Interviewer: What is the target?

Designer: It is a coenzyme A pyrophosphatase from a Flavobacteriaceae bacterium, possibly just one domain of it. The site combines loops with parts of helices and strands, and the binder is a nanobody.

Interviewer: These are the starting sequences, numbered sequentially along each chain rather than by an antibody scheme.

Target: MQFHSFLEFVPKIQELPLPGLSEQLTMAPAMRKQLLEKSIINPKNAAVICLFYKGIQGETSFYLIRRSSYPGVHSNQVGFPGGQIDPSDQTPWDAAKRELWEELGISPQQITQIRKITPLYIPPSHFWVDCFLAYSTSKIKLNLDPNEVKEVISVSLVELINIKNSFTDQLENNGNKTPIYILSDNTVWGATAMILAEIKSIILKVLN

Nanobody: EVQLVESGGGLVQAGGSLRLSCVASGIDVSKYPIAWYRQPPGNERDWVATIYSGIRAYADSVKGRFTVSRDNAKNTLYLQMNSLEPEDTATYYCWDKAHEIWGQGTLVTVSS

A model of the two together, with the target as the first chain:
Amino acid sequence: MQFHSFLEFVPKIQELPLPGLSEQLTMAPAMRKQLLEKSIINPKNAAVICLFYKGIQGETSFYLIRRSSYPGVHSNQVGFPGGQIDPSDQTPWDAAKRELWEELGISPQQITQIRKITPLYIPPSHFWVDCFLAYSTSKIKLNLDPNEVKEVISVSLVELINIKNSFTDQLENNGNKTPIYILSDNTVWGATAMILAEIKSIILKVLN
Amino acid sequence: EVQLVESGGGLVQAGGSLRLSCVASGIDVSKYPIAWYRQPPGNERDWVATIYSGIRAYADSVKGRFTVSRDNAKNTLYLQMNSLEPEDTATYYCWDKAHEIWGQGTLVTVSS
Repeated sequence: MQFHSFLEFVPKIQELPLPGLSEQLTMAPAMRKQLLEKSIINPKNAAVICLFYKGIQGETSFYLIRRSSYPGVHSNQVGFPGGQIDPSDQTPWDAAKRELWEELGISPQQITQIRKITPLYIPPSHFWVDCFLAYSTSKIKLNLDPNEVKEVISVSLVELINIKNSFTDQLENNGNKTPIYILSDNTVWGATAMILAEIKSIILKVLN
Repeated sequence: EVQLVESGGGLVQAGGSLRLSCVASGIDVSKYPIAWYRQPPGNERDWVATIYSGIRAYADSVKGRFTVSRDNAKNTLYLQMNSLEPEDTATYYCWDKAHEIWGQGTLVTVSS
């Protein structure tokens, strides 16, 4: 999909009824599906952003990142740019823009919000996550923060909409099969895969 | 159009209970996080509770006293409020976190 064609679909993306939980759950780890009667006190808030941009060949692409991690079993996580909302942020969207600038060096003035999509709760970290779709028509020059970002992963929109679900038993430490995406040779799972499932559904509905 | 309509507010004695309802139209409440907020007289809106899937999240101030629940067949959320205190006096709102749509509110007054 060429980026100029993607931009023509933005109004339909903005108005589409969100797919919501049912699409997110298609990629939910087994442990998350078992959280039926969980009571949680004072969860934290975060914001993430899926930024669509024009790739080198004019194709529509977006960024994922491999986070710099603490030592431990959860290292090498692939996710969207973003992070915890802090007191200086006026809105979750402002937090998403601030984190994008801090992590990737992409100026808030270079991006345009498309819409917020269905929020997600992440049990292991106790975050409610607001998820934003956005685009940039500017030439992007990345400036990574090596303390936050180990690497940036460019994913084409065509790769996402053609992706097939895979499974692994190596991630949940209990032998359960975890739904995953393999995107540009990266294993993507958990919250990021759940968000991508909704994004994939949105784009497929707009194209029909 | 998406609409959220709260009901069940009223006057109650301290130590008493009330159940609030939030009836939704234009959305399926089971697909999105729906929250309860409250606005005490002269103050800002405070988050109270959120329900999404099987997750129920609460503010520390209502832990163990309030319970959020959902009836999908009626497309309705509930807030069961027990052991009410005068500090719980507020207008209570439900809020669709995904679509950023507020209800009109229902007033709860807790007398001492």

How do they meet?

Designer: The nanobody's CDR1 lies against the target loop around L18 and G20. CDR2 reaches target L21, Y121 and W128 and runs alongside K38 to N42, while CDR3 meets target K116, P119 and D130. All structures and binding changes here are a model's predictions, not observations.

Interviewer: Take the current best design as the reference. How does P33A, in CDR1, compare?

Designer: It underperforms in silico. Proline rests against target P119 and W128, whereas the mutant cannot be placed reliably. Alanine probably offers those rings too little surface, and it may loosen the loop.

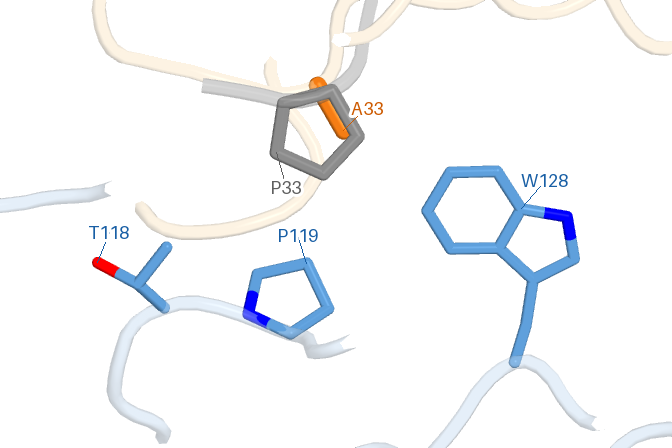
P33A near target T118, P119 and W128, with the old side chain gray, the new one orange and target residues blue. These views use one predicted model apiece and draw its polar contacts as dashes; the discussion ignores those that don't recur across predictions.

Interviewer: What about Y58F, in CDR2?

Designer: It ranks about level with the reference. Removing the hydroxyl costs the contact with target S39, and binder S53 loses target L21. The backbone hydrogen bonds to target I40 and N42 remain, and these need no particular side chain.

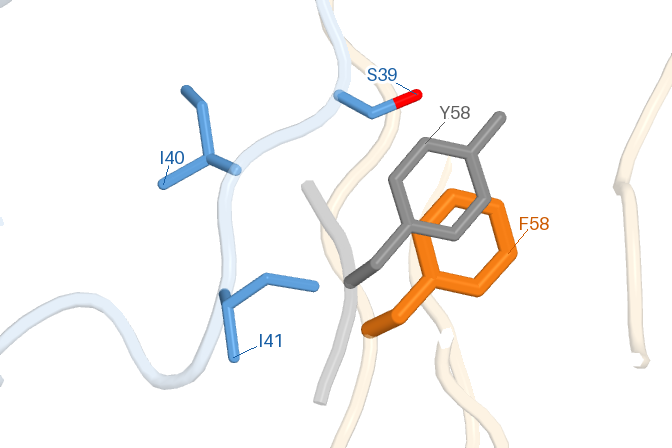
Y58F beside target S39, I40 and I41.

Interviewer: And Y58S/A98P, spanning CDR2 and CDR3?

Designer: That mutant scores far below the reference. Y58 has its backbone bonds and target S39, while A98 only grazes target L18, K116, T118 and P119. After the change, no binding geometry is trustworthy. Proline might distort CDR3, but neither replacement can be blamed separately.

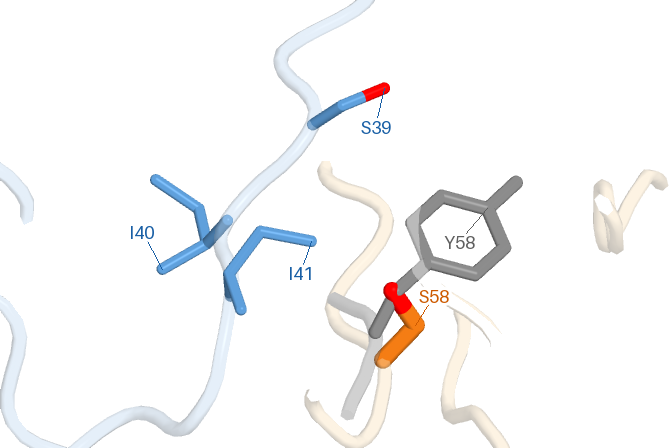
Y58S with target S39, I40 and I41.

Interviewer: How does Y32D fare in CDR1?

Designer: The calculation strongly disfavors it. Tyrosine lies against target L18 and G20 and hydrogen-bonds to the L18 backbone. With aspartate, the predicted placement is uncertain, plausibly because this short, charged side chain cannot reproduce the fit of ring and hydroxyl.

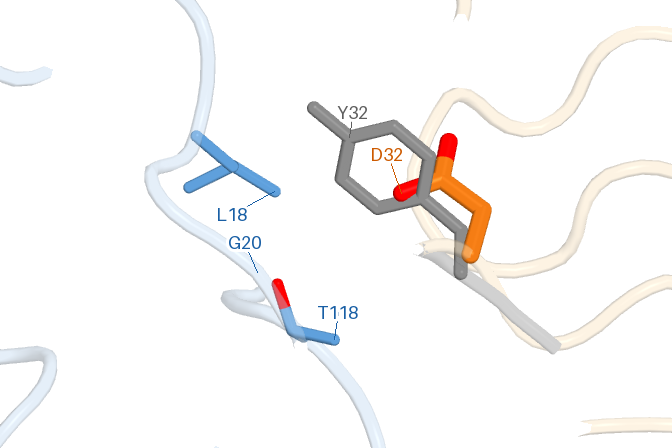
Y32D laid onto the reference's pose, near target L18, G20 and T118.

Interviewer: What does Y58Q do?

Designer: It scores much like the reference. Glutamine keeps the backbone bonds to target I40 and N42 and touches I41 instead of S39, while binder S53 again loses target L21. The aromatic ring seems dispensable here.

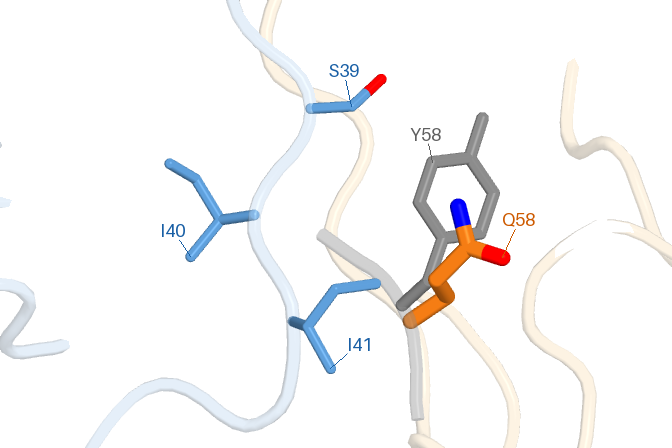
Y58Q alongside target S39, I40 and I41.

Interviewer: And Y32T?

Designer: It ranks far worse, and the model finds no convincing arrangement. Threonine has a hydroxyl, but is probably too short to reach the target L18 backbone and cover L18 and G20 as tyrosine does.

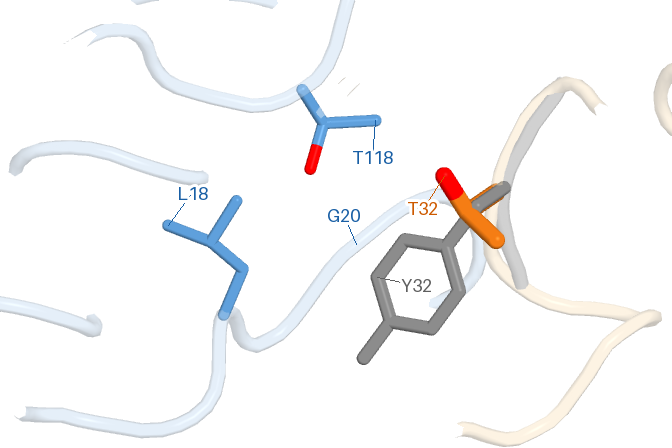
Y32T near target L18, G20 and T118.

Interviewer: What happens with R56K, in CDR2?

Designer: The calculation has no real preference. Lysine loses arginine's salt bridge to target E37 but keeps the backbone bonds to K38 and I40. That suggests the salt bridge adds little, as is common where water competes for the charges.

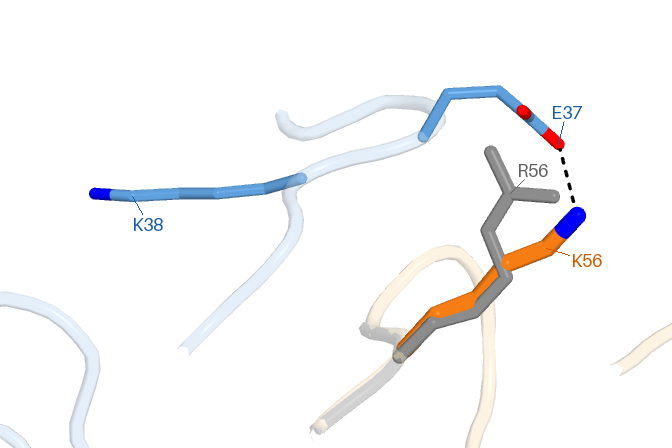
R56K with target E37 and K38.

Interviewer: What about G54W/I55M, in the same loop?

Designer: The pair scores below the reference. G54 skims target L35 through K38 and I55 touches Y121, but the mutant has no dependable pose. Tryptophan could crowd the turn, or methionine could fit less well; their effects cannot be separated.

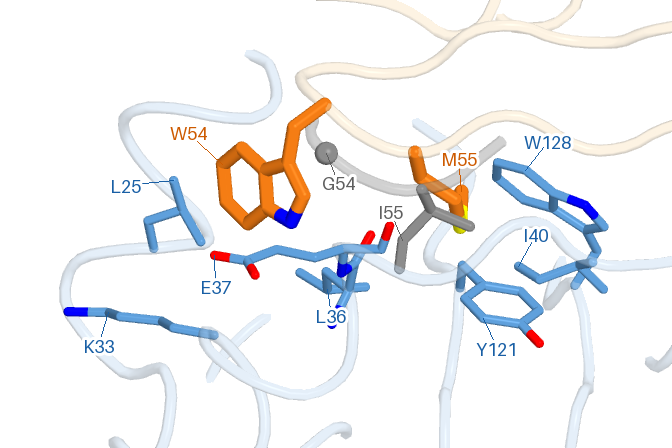
G54W/I55M amid target L25, K33, L36, E37, I40, Y121 and W128.

Interviewer: How does K31N, in CDR1, compare?

Designer: It outperforms the reference in silico and takes its place. Lysine offers only a backbone bond to target L21. Asparagine keeps that, nestles against G20 and L21, and hydrogen-bonds to the backbone of P19, L21 and S22, although binder Y58 loses target S39. A short amide, able to donate and accept hydrogen bonds, appears well matched to this exposed backbone.

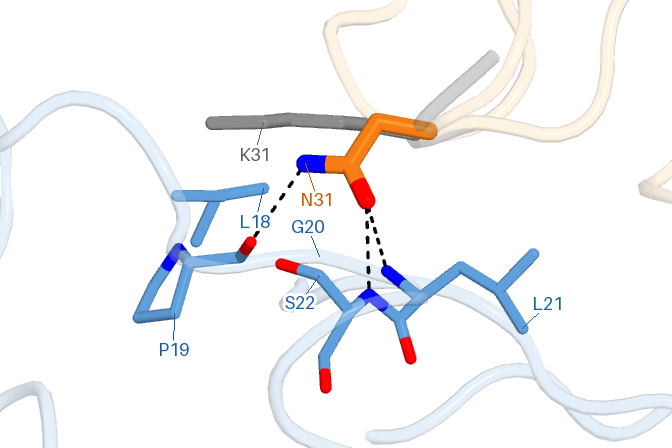
K31N beside target L18, P19, G20, L21 and S22.

Interviewer: With N31 in place, what does A57L do in CDR2?

Designer: It ranks better and becomes the reference. Alanine touches only target P43, while leucine also reaches I40 and Y121, probably burying more hydrophobic surface. Elsewhere, binder Y52 gains target R32, Y58 regains target S39, and K97 meets target W128.

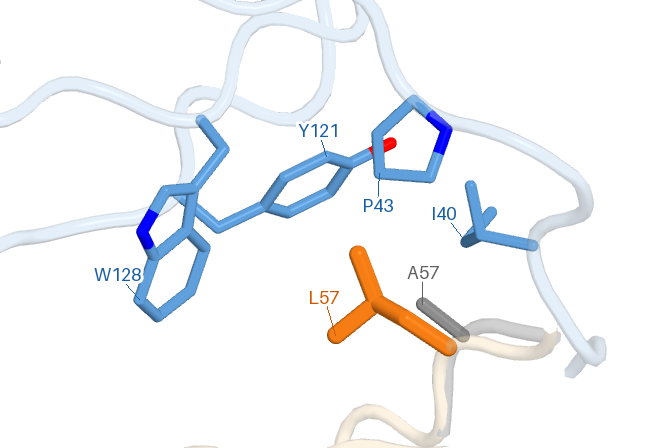
A57L among target I40, P43, Y121 and W128.

Interviewer: And Y52K, also in CDR2?

Designer: It underperforms by a wide margin in silico. Tyrosine sits among target L21, R32, L120, Y121 and W128 and hydrogen-bonds to R32. The lysine mutant has no reliable placement, likely because it brings a positive charge into a mostly nonpolar patch beside an arginine.

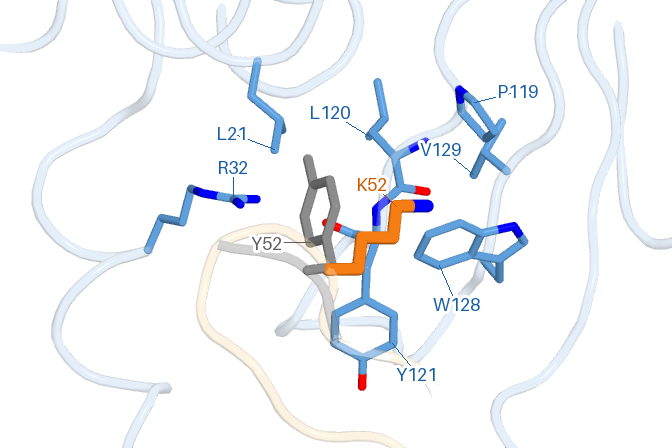
Y52K laid onto the reference's pose, with target L21, R32, P119, L120, Y121, W128 and V129.

Interviewer: What comes of S30F, in CDR1?

Designer: The calculation disfavors it. Serine and phenylalanine both merely brush target L21, so the ring gains nothing. Binder W47 loses target P43, and Y52 loses target R32 and L120 but bonds to the P119 backbone, while binder I55 gains target I40. The local contacts don't explain the drop.

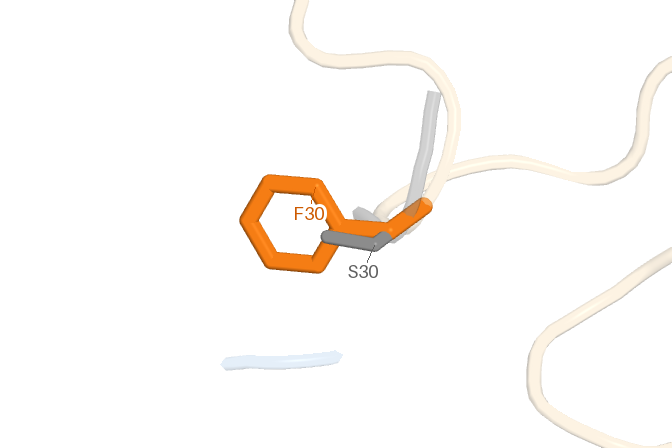
S30F, with no target residue close enough to be drawn.

Interviewer: How about Y32W?

Designer: It scores far below the reference, with no credible pose to inspect. Tryptophan is aromatic, but bulkier, and lacks the hydroxyl that reaches the target L18 backbone. Together with aspartate and threonine, it suggests that this spot needs tyrosine's particular shape and bonding.

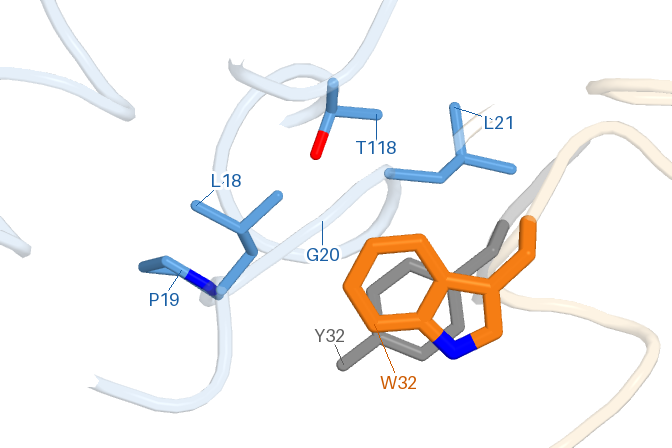
Y32W near target L18, P19, G20, L21 and T118.

Interviewer: What does E100N do in CDR3?

Designer: It ranks much worse. Glutamate lies against target K116 and forms a salt bridge with it, while the shorter, neutral asparagine holds no lasting contact. Binder W47, Y52 and I55 shift as they do with S30F, and H99 gains target P17. Losing the charge pair is the likeliest cause, so this salt bridge seems to matter more than the one from binder R56.

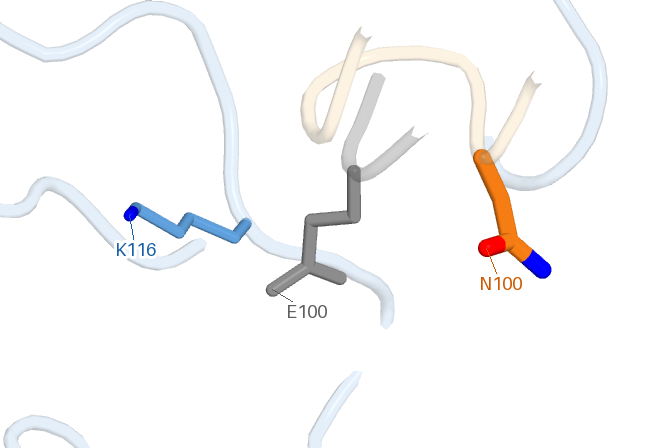
E100N with target K116.

Interviewer: And G54S/K97R, across CDR2 and CDR3?

Designer: The calculation favors the pair, so both carry into the reference. G54 grazes target L36, and serine makes no consistent contact. Arginine keeps lysine's backbone bond to target K116 and its contact with W128, adding P119, a hydrogen bond to N45 and a salt bridge to D130. Its broad guanidinium group may bridge these partners well enough to offset the nearby positive charge of K116.

Meanwhile, binder Y52 loses target R32, L57 loses target P43, and R56 loses its backbone bond to target I40. The contacts point toward arginine, but neither replacement appears alone, so the credit stays with the pair.

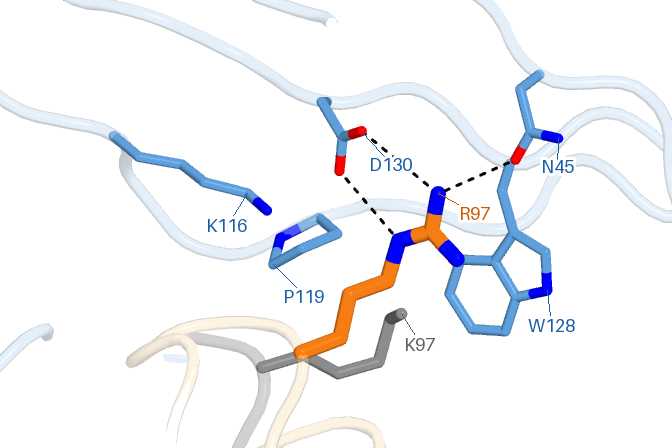
K97R among target N45, K116, P119, W128 and D130.

Interviewer: How does Y52V compare?

Designer: It ranks about the same. Valine keeps target L21 and W128 while giving up L120 and Y121. Binder P33 loses target P119, and R56 gains a backbone bond to target L36. Set beside the lysine mutant, this suggests that nonpolar character matters more here than the ring.

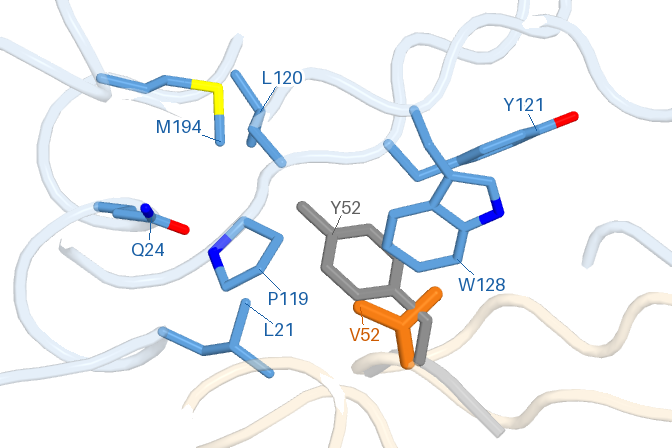
Y52V with target L21, Q24, P119, L120, Y121, W128 and M194.

Interviewer: What about H99R, in CDR3?

Designer: It scores on a par with the reference. Histidine leans on target L18, whereas arginine hardly reaches it, and binder Y52 picks up a hydrogen bond to target Q24. The histidine contact is probably a minor one.

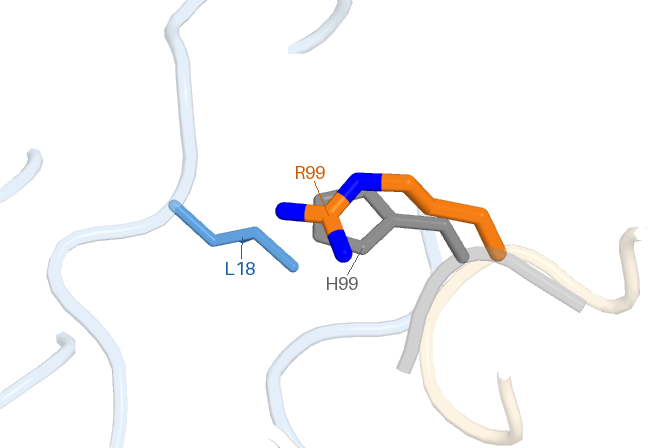
H99R beside target L18.

Interviewer: And its neighbor, A98M?

Designer: It is neither favored nor disfavored. Alanine touches target T118; methionine instead reaches L18, K116, I117 and P119, with a backbone bond to K116. Binder S54 gains target L35, and both S54 and R56 bond to the target L36 backbone. However, binder N31 loses target G20, its bond to P19 and its backbone-to-backbone bond with L21, so gains and losses may cancel.

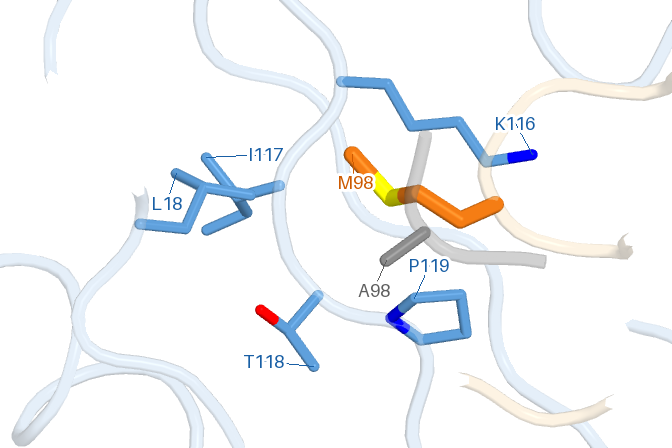
A98M near target L18, K116, I117, T118 and P119.

Interviewer: Which design comes out best overall?

Designer: The one carrying K31N/G54S/A57L/K97R. It ranks far better than the start, and its predicted interface is confident.

Its sequence is: EVQLVESGGGLVQAGGSLRLSCVASGIDVSNYPIAWYRQPPGNERDWVATIYSSIRLYADSVKGRFTVSRDNAKNTLYLQMNSLEPEDTATYYCWDRAHEIWGQGTLVTVSS

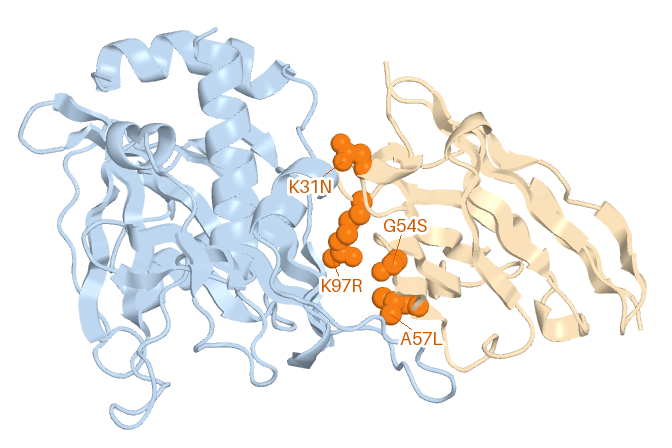
The final complex, with the target pale blue, the binder pale orange and the side chains that differ from the start as orange spheres.

Interviewer: What does this target want from a binder?

Designer: Along the target's stretch from L18 to S22, the predictions favor side chains that hydrogen-bond to backbone: a short amide at binder position 31 and tyrosine at 32. Around target P119, Y121 and W128, they favor nonpolar surface, supplied by proline at binder position 33, tyrosine or valine at 52, and leucine at 57. In CDR3 they favor complementary charges, with binder E100 facing target K116 and R97 facing target D130, though the evidence for arginine comes only together with S54.

Binder positions 56, 58, 98 and 99 each accept some change without predicted gain, so extra contacts alone are no guarantee. The predictions argue against replacing binder Y32, shrinking P33, putting a positive charge at 52, removing the charge at 100 or adding a bulky ring at 30. They also disfavor Y58S/A98P and G54W/I55M as pairs.